# Fitting a nanobody to a cysteine desulfurase

The binder covers a patch of helices and an adjoining loop on its target, a cysteine desulfurase from Actinomycetota. The sequence shown may be just one domain of that protein.

Target sequence: MIELDCRDLPCPRPIIELAKALPGVAVGDLLAVVARDPAARHDVPAWCRMRGQEYVGEERADDGAPRYVVRRLT

Starting nanobody: QVQLVESGGGLVQAGGSLRLSCAASGFTDRIYFYAWFRRAPGKEREFVAAIDADEDFIFYTDSVKGRFTISRDHAKNTVSLQMNSLRPEDTAVYYCATEIPNRNELYWGQGTRVTVSA

Co-folded model of the target and the binder:
């Protein structure tokens, strides 16, 4: 699983990185974004709805930072 | 020296429209994106909208989606925020921000005040 390290990046940067990285992930495969900015909890699912991708859920990275998992559908 | 200058703030009644502009100057590095943020009284600054340098990526926070439109004018090196169907909860100081590649830091404008009356 590809994981984007956006821990120190303020919104909207984690969403921009997610959008840029997703085409490099095979359709059906997962991509994770680790982000500390609280806005990402709302923004990652919103981006998925807007772009027709699957928001799988929120996990925790090894250091406790929020880890958002999406699946490429298109 | 880098500079962002916002304009277009003011007082408007609910349901009205307002257009904010942000002029960028002094940037010698490629600009990765432009964003608008806002800070309501007593609250932390929150993200509103972003547009990347090539206009291939545009993203809005849910509360403004369908009402606000972000756009660029490459000839004038400006970014704009068209705000329609304004609500009292949109009252805030609006800040333009940009980031240069390889930096984890935003450059901020001074802010422009928007007041939406009931």
């Amino acid at each position: 699983m590809i994981e984007l390290d956006c821990r120190d990046l303020p919104c909207p940067r984690p969403i921009i990185e997610l959008a840029k990285a997703l085409p490099g992930v095979a359709v059906g495969d997962l991509l994770a974004v680790v982000a500390r900015d609280p806005a990402a909890r709302h923004d990652v699912p919103a981006w998925c709805r807007m772009r027709g991708q699957e928001y799988v859920g929120e996990e925790r990275a090894d250091d406790g930072a929020p880890r958002y998992v999406v699946r490429r559908l298109t | 020296q880098v500079q962002l200058v916002e304009s277009g703030g003011g007082l408007v009644q609910a349901g009205g429209s307002l257009r904010l502009s942000c002029a960028a100057s002094g940037f010698t590095d490629r600009i990765y994106f432009y964003a608008w943020f806002r800070r309501a009284p007593g609250k932390e600054r929150e993200f509103v909208a972003a547009i990347d340098a090539d206009e291939d990526f545009i993203f809005y926070t849910d509360s403004v989606k369908g009402r606000f439109t972000i756009s660029r004018d490459h000839a004038k090196n400006t970014v704009s925020l068209q705000m329609n169907s304004l609500r009292p909860e949109d009252t805030a100081v609006y800040y333009c921000a940009t980031e240069i590649p390889n930096r984890n830091e935003l450059y901020w404008g001074q802010g422009t005040r928007v007041t939406v009356s009931a």

All structures here, and all outcomes judged from their interfaces, are computed rather than measured. Residues are numbered sequentially along each chain, not by an antibody scheme. Each step makes substitutions in the best binder so far, called the baseline, and is compared with it.

## Step 1: F59I

Is F59I worth synthesizing if the goal is tighter binding?

Result: No, it is predicted to bind worse. In the baseline, CDR2 residue F59 lies against target I15, D43, W47 and M50. With isoleucine, the binder cannot be placed reliably, which suggests that this helical patch prefers a broad ring to a smaller, branched side chain. F59 stays.

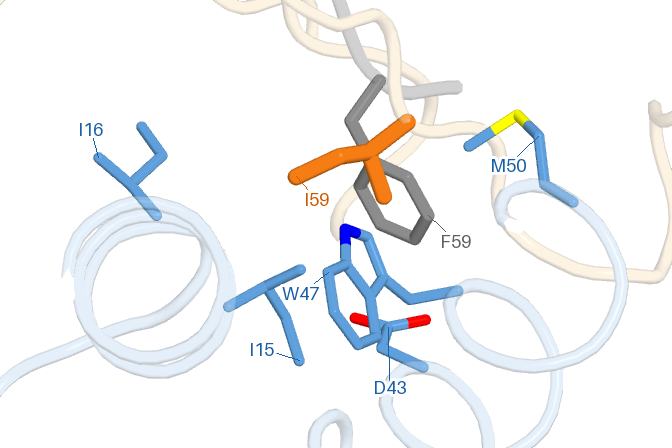
F59I beside target I15, D43, W47 and M50, with the old side chain gray, the new one orange and target residues blue. These views use one predicted model apiece and draw its polar contacts as dashes; the description keeps to bonds found in a majority of the models.

## Step 2: A50F

Would A50F help or hurt the interaction?

Result: It is expected to hurt badly. The binder's A50, in CDR2, meets P12 of the target loop, and the variant has no dependable pose. A space that suits a methyl group probably has no room for a phenyl ring. A50 stays.

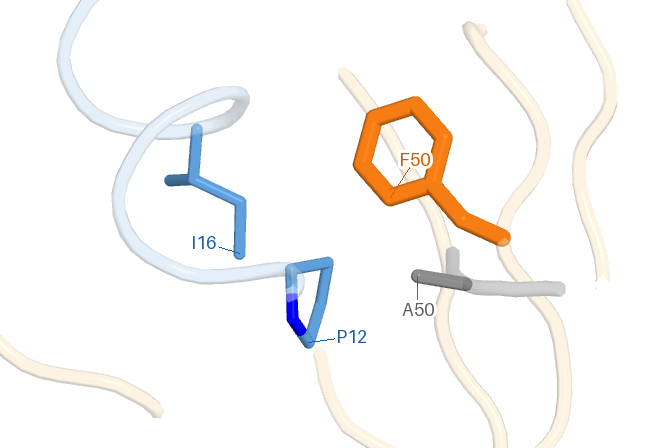
A50F near target P12 and I16.

## Step 3: E99G+E105H

Is E99G+E105H favourable or unfavourable for binding?

Result: Favourable, by prediction. In CDR3, E99 gives up a salt bridge to target R13, while position 105 has no stable contact before or after. Binder F33 now reaches R13, and binder F57 loses target W47. Glycine may free R13 to settle against the aromatic ring, but neither substitution is tested alone. Both enter the baseline.

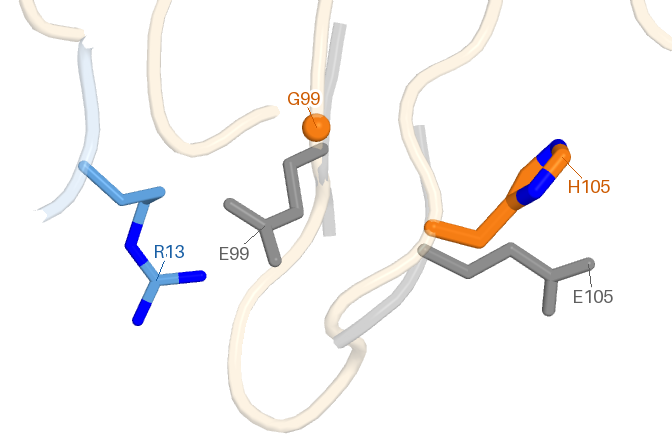
E99G+E105H with target R13.

## Step 4: L106N

What consequence does L106N have for binding?

Result: Modelled binding becomes stronger. CDR3 residue L106 rests on target P10, whereas asparagine hydrogen-bonds to the backbone of target C11. Loops often leave backbone groups unpaired, which may be why a small amide suits this spot. N106 is carried forward.

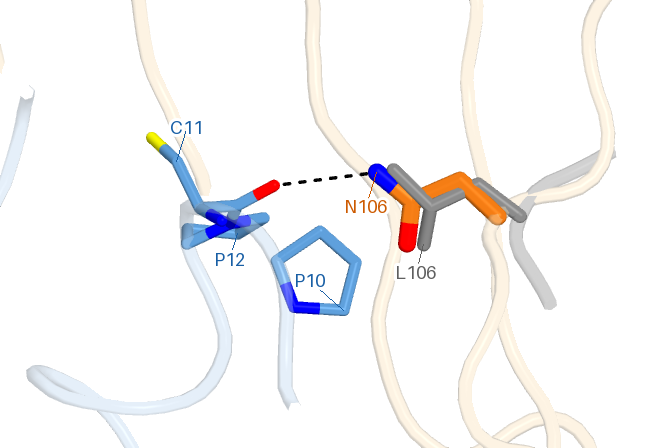
L106N beside target P10, C11 and P12.

## Step 5: Y32H+I100Q+R103D

Does Y32H+I100Q+R103D cost anything in binding?

Result: Yes, the predicted loss is large. CDR1 residue Y32 spans target R13, I16, E17 and K20; histidine keeps only the E17 hydrogen bond and the K20 contact. In CDR3, Q100 gains a backbone hydrogen bond to R13, and position 103 retains its own. The smaller ring or the reversed charge could be responsible. The baseline stands.

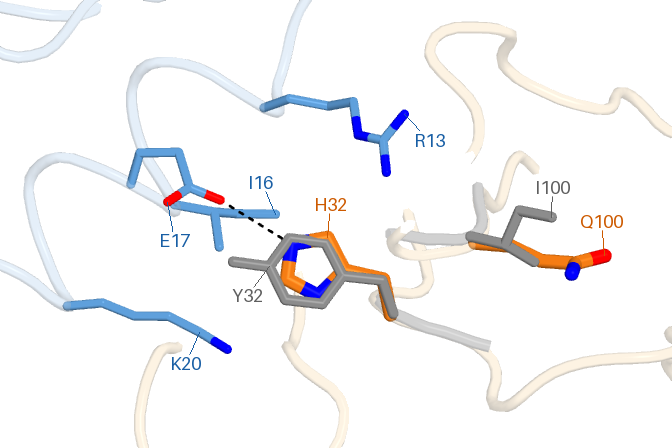
Y32H and I100Q with target R13, I16, E17 and K20.

## Step 6: F33P+F57Y

How does F33P+F57Y change binding?

Result: It sharply erodes predicted binding. Binder F33, in CDR1, covers target P12, R13 and I16, while binder F57, in CDR2, covers target I15, I16 and A19. The variant finds no convincing placement. Proline removes a ring and constrains the backbone, a plausible cause, though the added hydroxyl at 57 may contribute. Neither is kept.

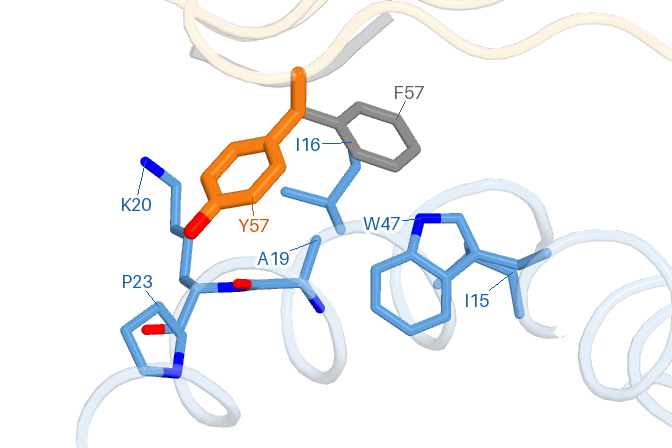
F57Y, with the variant laid onto the baseline pose, near target I15, I16, A19 and K20.

## Step 7: F57L

Is F57L worth making for tighter binding?

Result: No, computed binding is weaker. Where the binder's F57 reaches target I15, I16 and A19, leucine meets only A19. In this baseline, the smaller side chain apparently gives up nonpolar contact without compensation. The substitution is set aside.

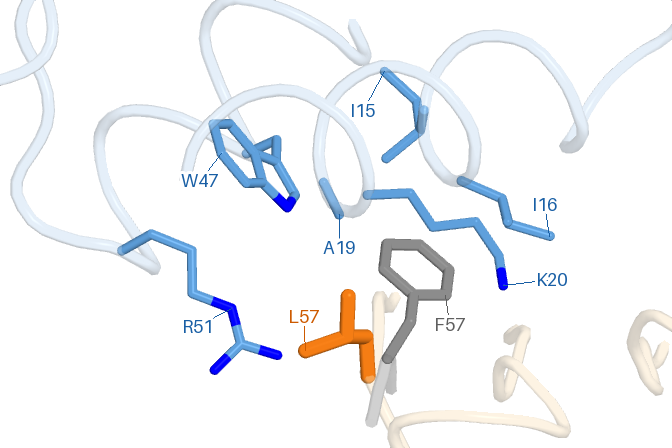
F57L facing target I15, I16, A19 and K20.

## Step 8: Y32F+F33K+F57Y

Would Y32F+F33K+F57Y help or hurt?

Result: It hurts greatly in the prediction. No trustworthy pose emerges, so the new contacts are unknown. Y32F removes the hydroxyl available to bond with target E17, F33K puts a positive charge where a ring meets target P12, R13 and I16, and F57Y adds polarity by the helix. Any could contribute, and none is kept.

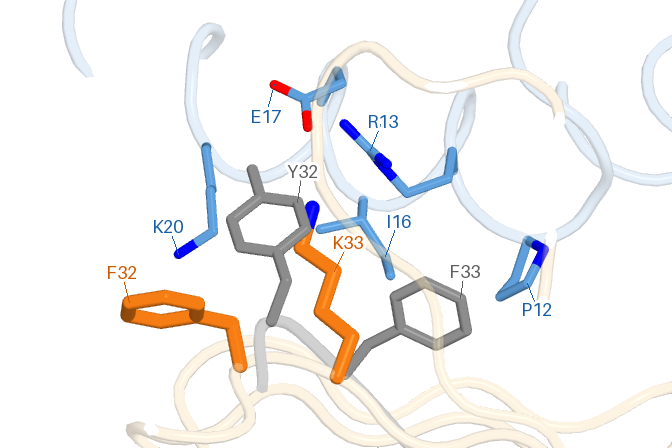
Y32F and F33K, laid onto the baseline pose, with target P12, R13, I16, E17 and K20.

## Step 9: F59I+R103L

Is F59I+R103L favourable or unfavourable?

Result: Strongly unfavourable for modelled binding. Binder I59 retains target I15, W47 and M50 but loses D43 and A46, while binder L103 preserves the backbone hydrogen bond to target R13. Elsewhere, binder Y32 loses packing against target R13 and E17, and binder D52 loses its salt bridge to target K20. This agrees with step 1, although R103L may add harm. The baseline is unchanged.

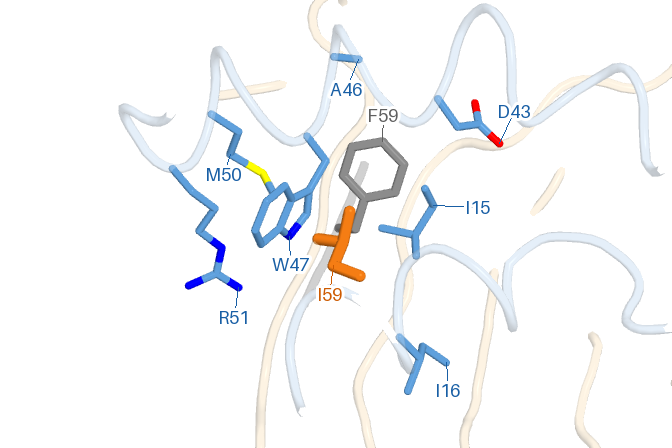
F59I among target I15, D43, A46, W47 and M50.

## Step 10: F33Y+D56G+I58T

What does F33Y+D56G+I58T do to binding?

Result: Binding is predicted to strengthen. Binder Y33 preserves the ring's contacts with target P12, R13 and I16. In CDR2, position 58 trades a glancing touch on target M50 for a backbone hydrogen bond to target R51, while position 56 still has no lasting contact. Binder D52 gains target I16, and binder F57 loses target I15. Glycine's flexibility may help CDR2 adjust, but the credit cannot be divided. All three are carried forward.

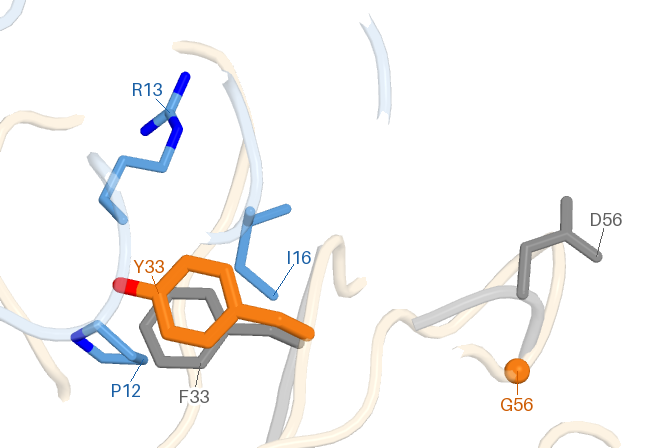
F33Y and D56G with target P12, R13 and I16.

## Step 11: F57L+P101R

Does F57L+P101R cost any binding?

Result: No, predicted binding improves. Binder L57 only grazes target A19 and K20. In CDR3, position 101 loses a backbone hydrogen bond to target R13 and brings a positive charge near the similarly charged K20. Binder D52 loses target I16, and binder D54 its salt bridge to K20. Meanwhile, the binder's framework residues F47 and K65 gain target I15 and M50, respectively.

The local contacts do not explain the improvement, though the framework gains may compensate. Since F57L alone fares worse in step 7, its companion or the changed baseline probably matters. Both substitutions are kept.

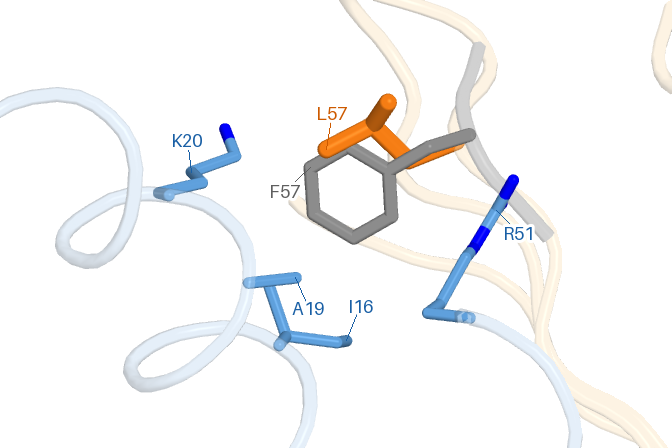
F57L near target I16, A19, K20 and R51.

## Step 12: Y33D+N106Y

How does Y33D+N106Y alter binding?

Result: It severely erodes computed binding. Binder D33 forms a salt bridge with target R13 and keeps I16, but leaves P12. Binder Y106 lies against target P10, P12 and R13, giving up the C11 hydrogen bond. Binder F47 also loses target C11 and I15, and binder Y60 loses target M50. The new charge pair and bulk seem poor replacements for the earlier fit. Neither is kept.

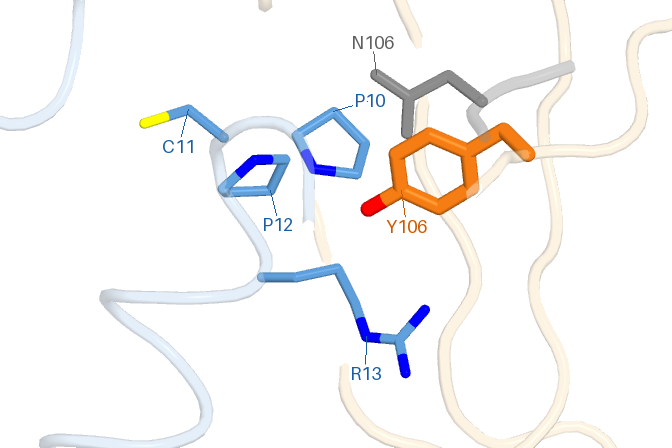
N106Y beside target P10, C11, P12 and R13.

## Step 13: Y33F+H105Y

Is Y33F+H105Y worth synthesizing for tighter binding?

Result: No, it is expected to bind worse. Binder position 33 still covers target P12, R13 and I16. Binder position 105 exchanges a faint contact with target P10 for a backbone hydrogen bond to R13, and binder D54 regains its salt bridge to target K20. These contacts leave the decline unexplained. The baseline holds.

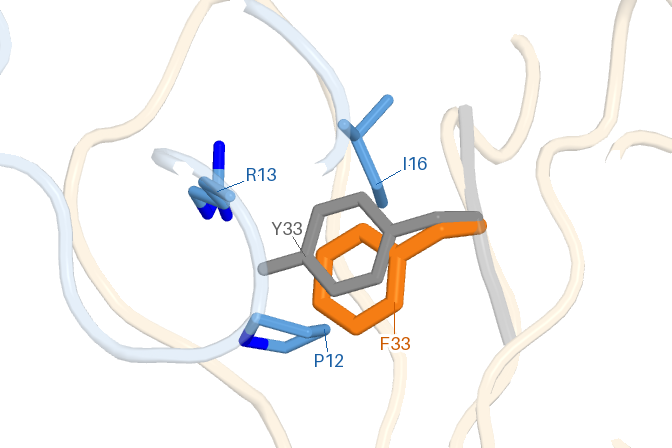
Y33F against target P12, R13 and I16.

## Step 14: A35D+N104S+H105R

Would A35D+N104S+H105R help or hurt the interaction?

Result: It is predicted to hurt. The binder adopts a different pose, with CDR1 position 35 leaving target P12 for a salt bridge to target R13. Binder S104 meets target D5 and forms backbone-to-backbone hydrogen bonds with target D8 and L9, while binder R105 rests against D8. A charge beside P12 may disfavour the original pose, but it is not tested alone. All three are dropped.

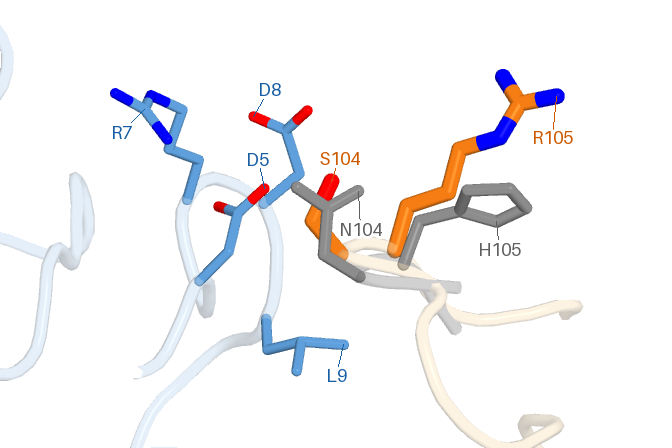
N104S and H105R, with the old binder laid onto the new pose, near target D5, R7, D8 and L9.

## Step 15: D52G+L57N

Is D52G+L57N favourable or unfavourable?

Result: Unfavourable, as modelled. CDR2 position 52 loses its packing and salt bridge with target K20 and merely brushes target I16, while binder N57 meets target A19. Binder E55 pairs with K20 instead. Binder F59 shifts from target I16 and A19 to D43 and A46, and binder F47 loses target I15. The replacement salt bridge apparently does not offset these changes. Neither substitution is kept.

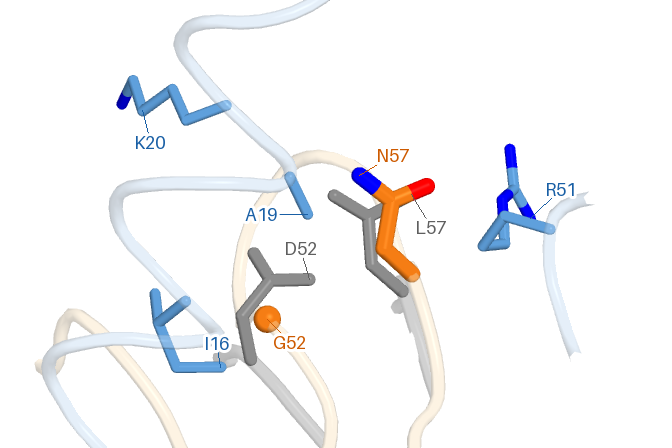
D52G+L57N with target I16, A19, K20 and R51.

## Step 16: A50G+F59H

What consequence does A50G+F59H have for binding?

Result: Predicted binding becomes much weaker. Without its methyl group, binder position 50 loses target P12. Binder H59 keeps target I15 and W47 and gains A46, but loses I16 and A19; binder F47 also loses I15. Both substitutions reduce nonpolar surface, a likely cause of the decline. The baseline stays.

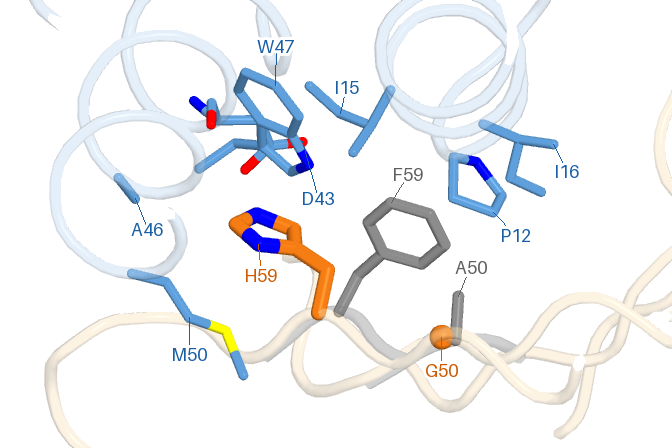
A50G+F59H among target P12, I15, I16, A46 and W47.

## The best design

The best design carries F33Y+D56G+F57L+I58T+E99G+P101R+E105H+L106N. It is predicted to bind far better than the starting nanobody, and its interface is modelled with confidence.

Final sequence: QVQLVESGGGLVQAGGSLRLSCAASGFTDRIYYYAWFRRAPGKEREFVAAIDADEGLTFYTDSVKGRFTISRDHAKNTVSLQMNSLRPEDTAVYYCATGIRNRNHNYWGQGTRVTVSA

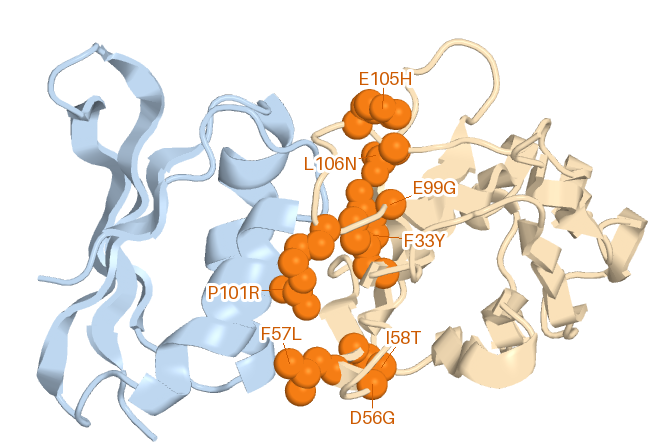
The final complex, with the target pale blue, the binder pale orange and side chains that differ from the start as orange spheres.

## What this target wants from a binder

The predictions favour a close, largely nonpolar fit around target P12, supplied by binder Y33, A35, F37, F47 and A50. Alanine appears to be the size for position 50, and an aromatic ring suits 33. At binder 106, asparagine bonding to the target's C11 backbone is preferred over leucine.

On the helices, they favour phenylalanine at binder 59, covering target I15, I16, A19 and W47. Polar links surround this core: binder Y32 to target E17, binder D52 to target K20 and binder D62 to target R49, with backbone hydrogen bonds joining binder T58 to target R51 and binder R103 to target R13. Whether binder 57 can do without a ring seems to depend on context.

The predictions argue most directly against a bulky ring at binder 50 and isoleucine at 59. Combined substitutions also caution against proline or charge at 33, charge at 35, glycine at 50, and replacing Y32 or D52. A salt bridge to target R13 is not enough reason to keep a residue: whenever one is gained or lost here, the design without it is predicted to bind better.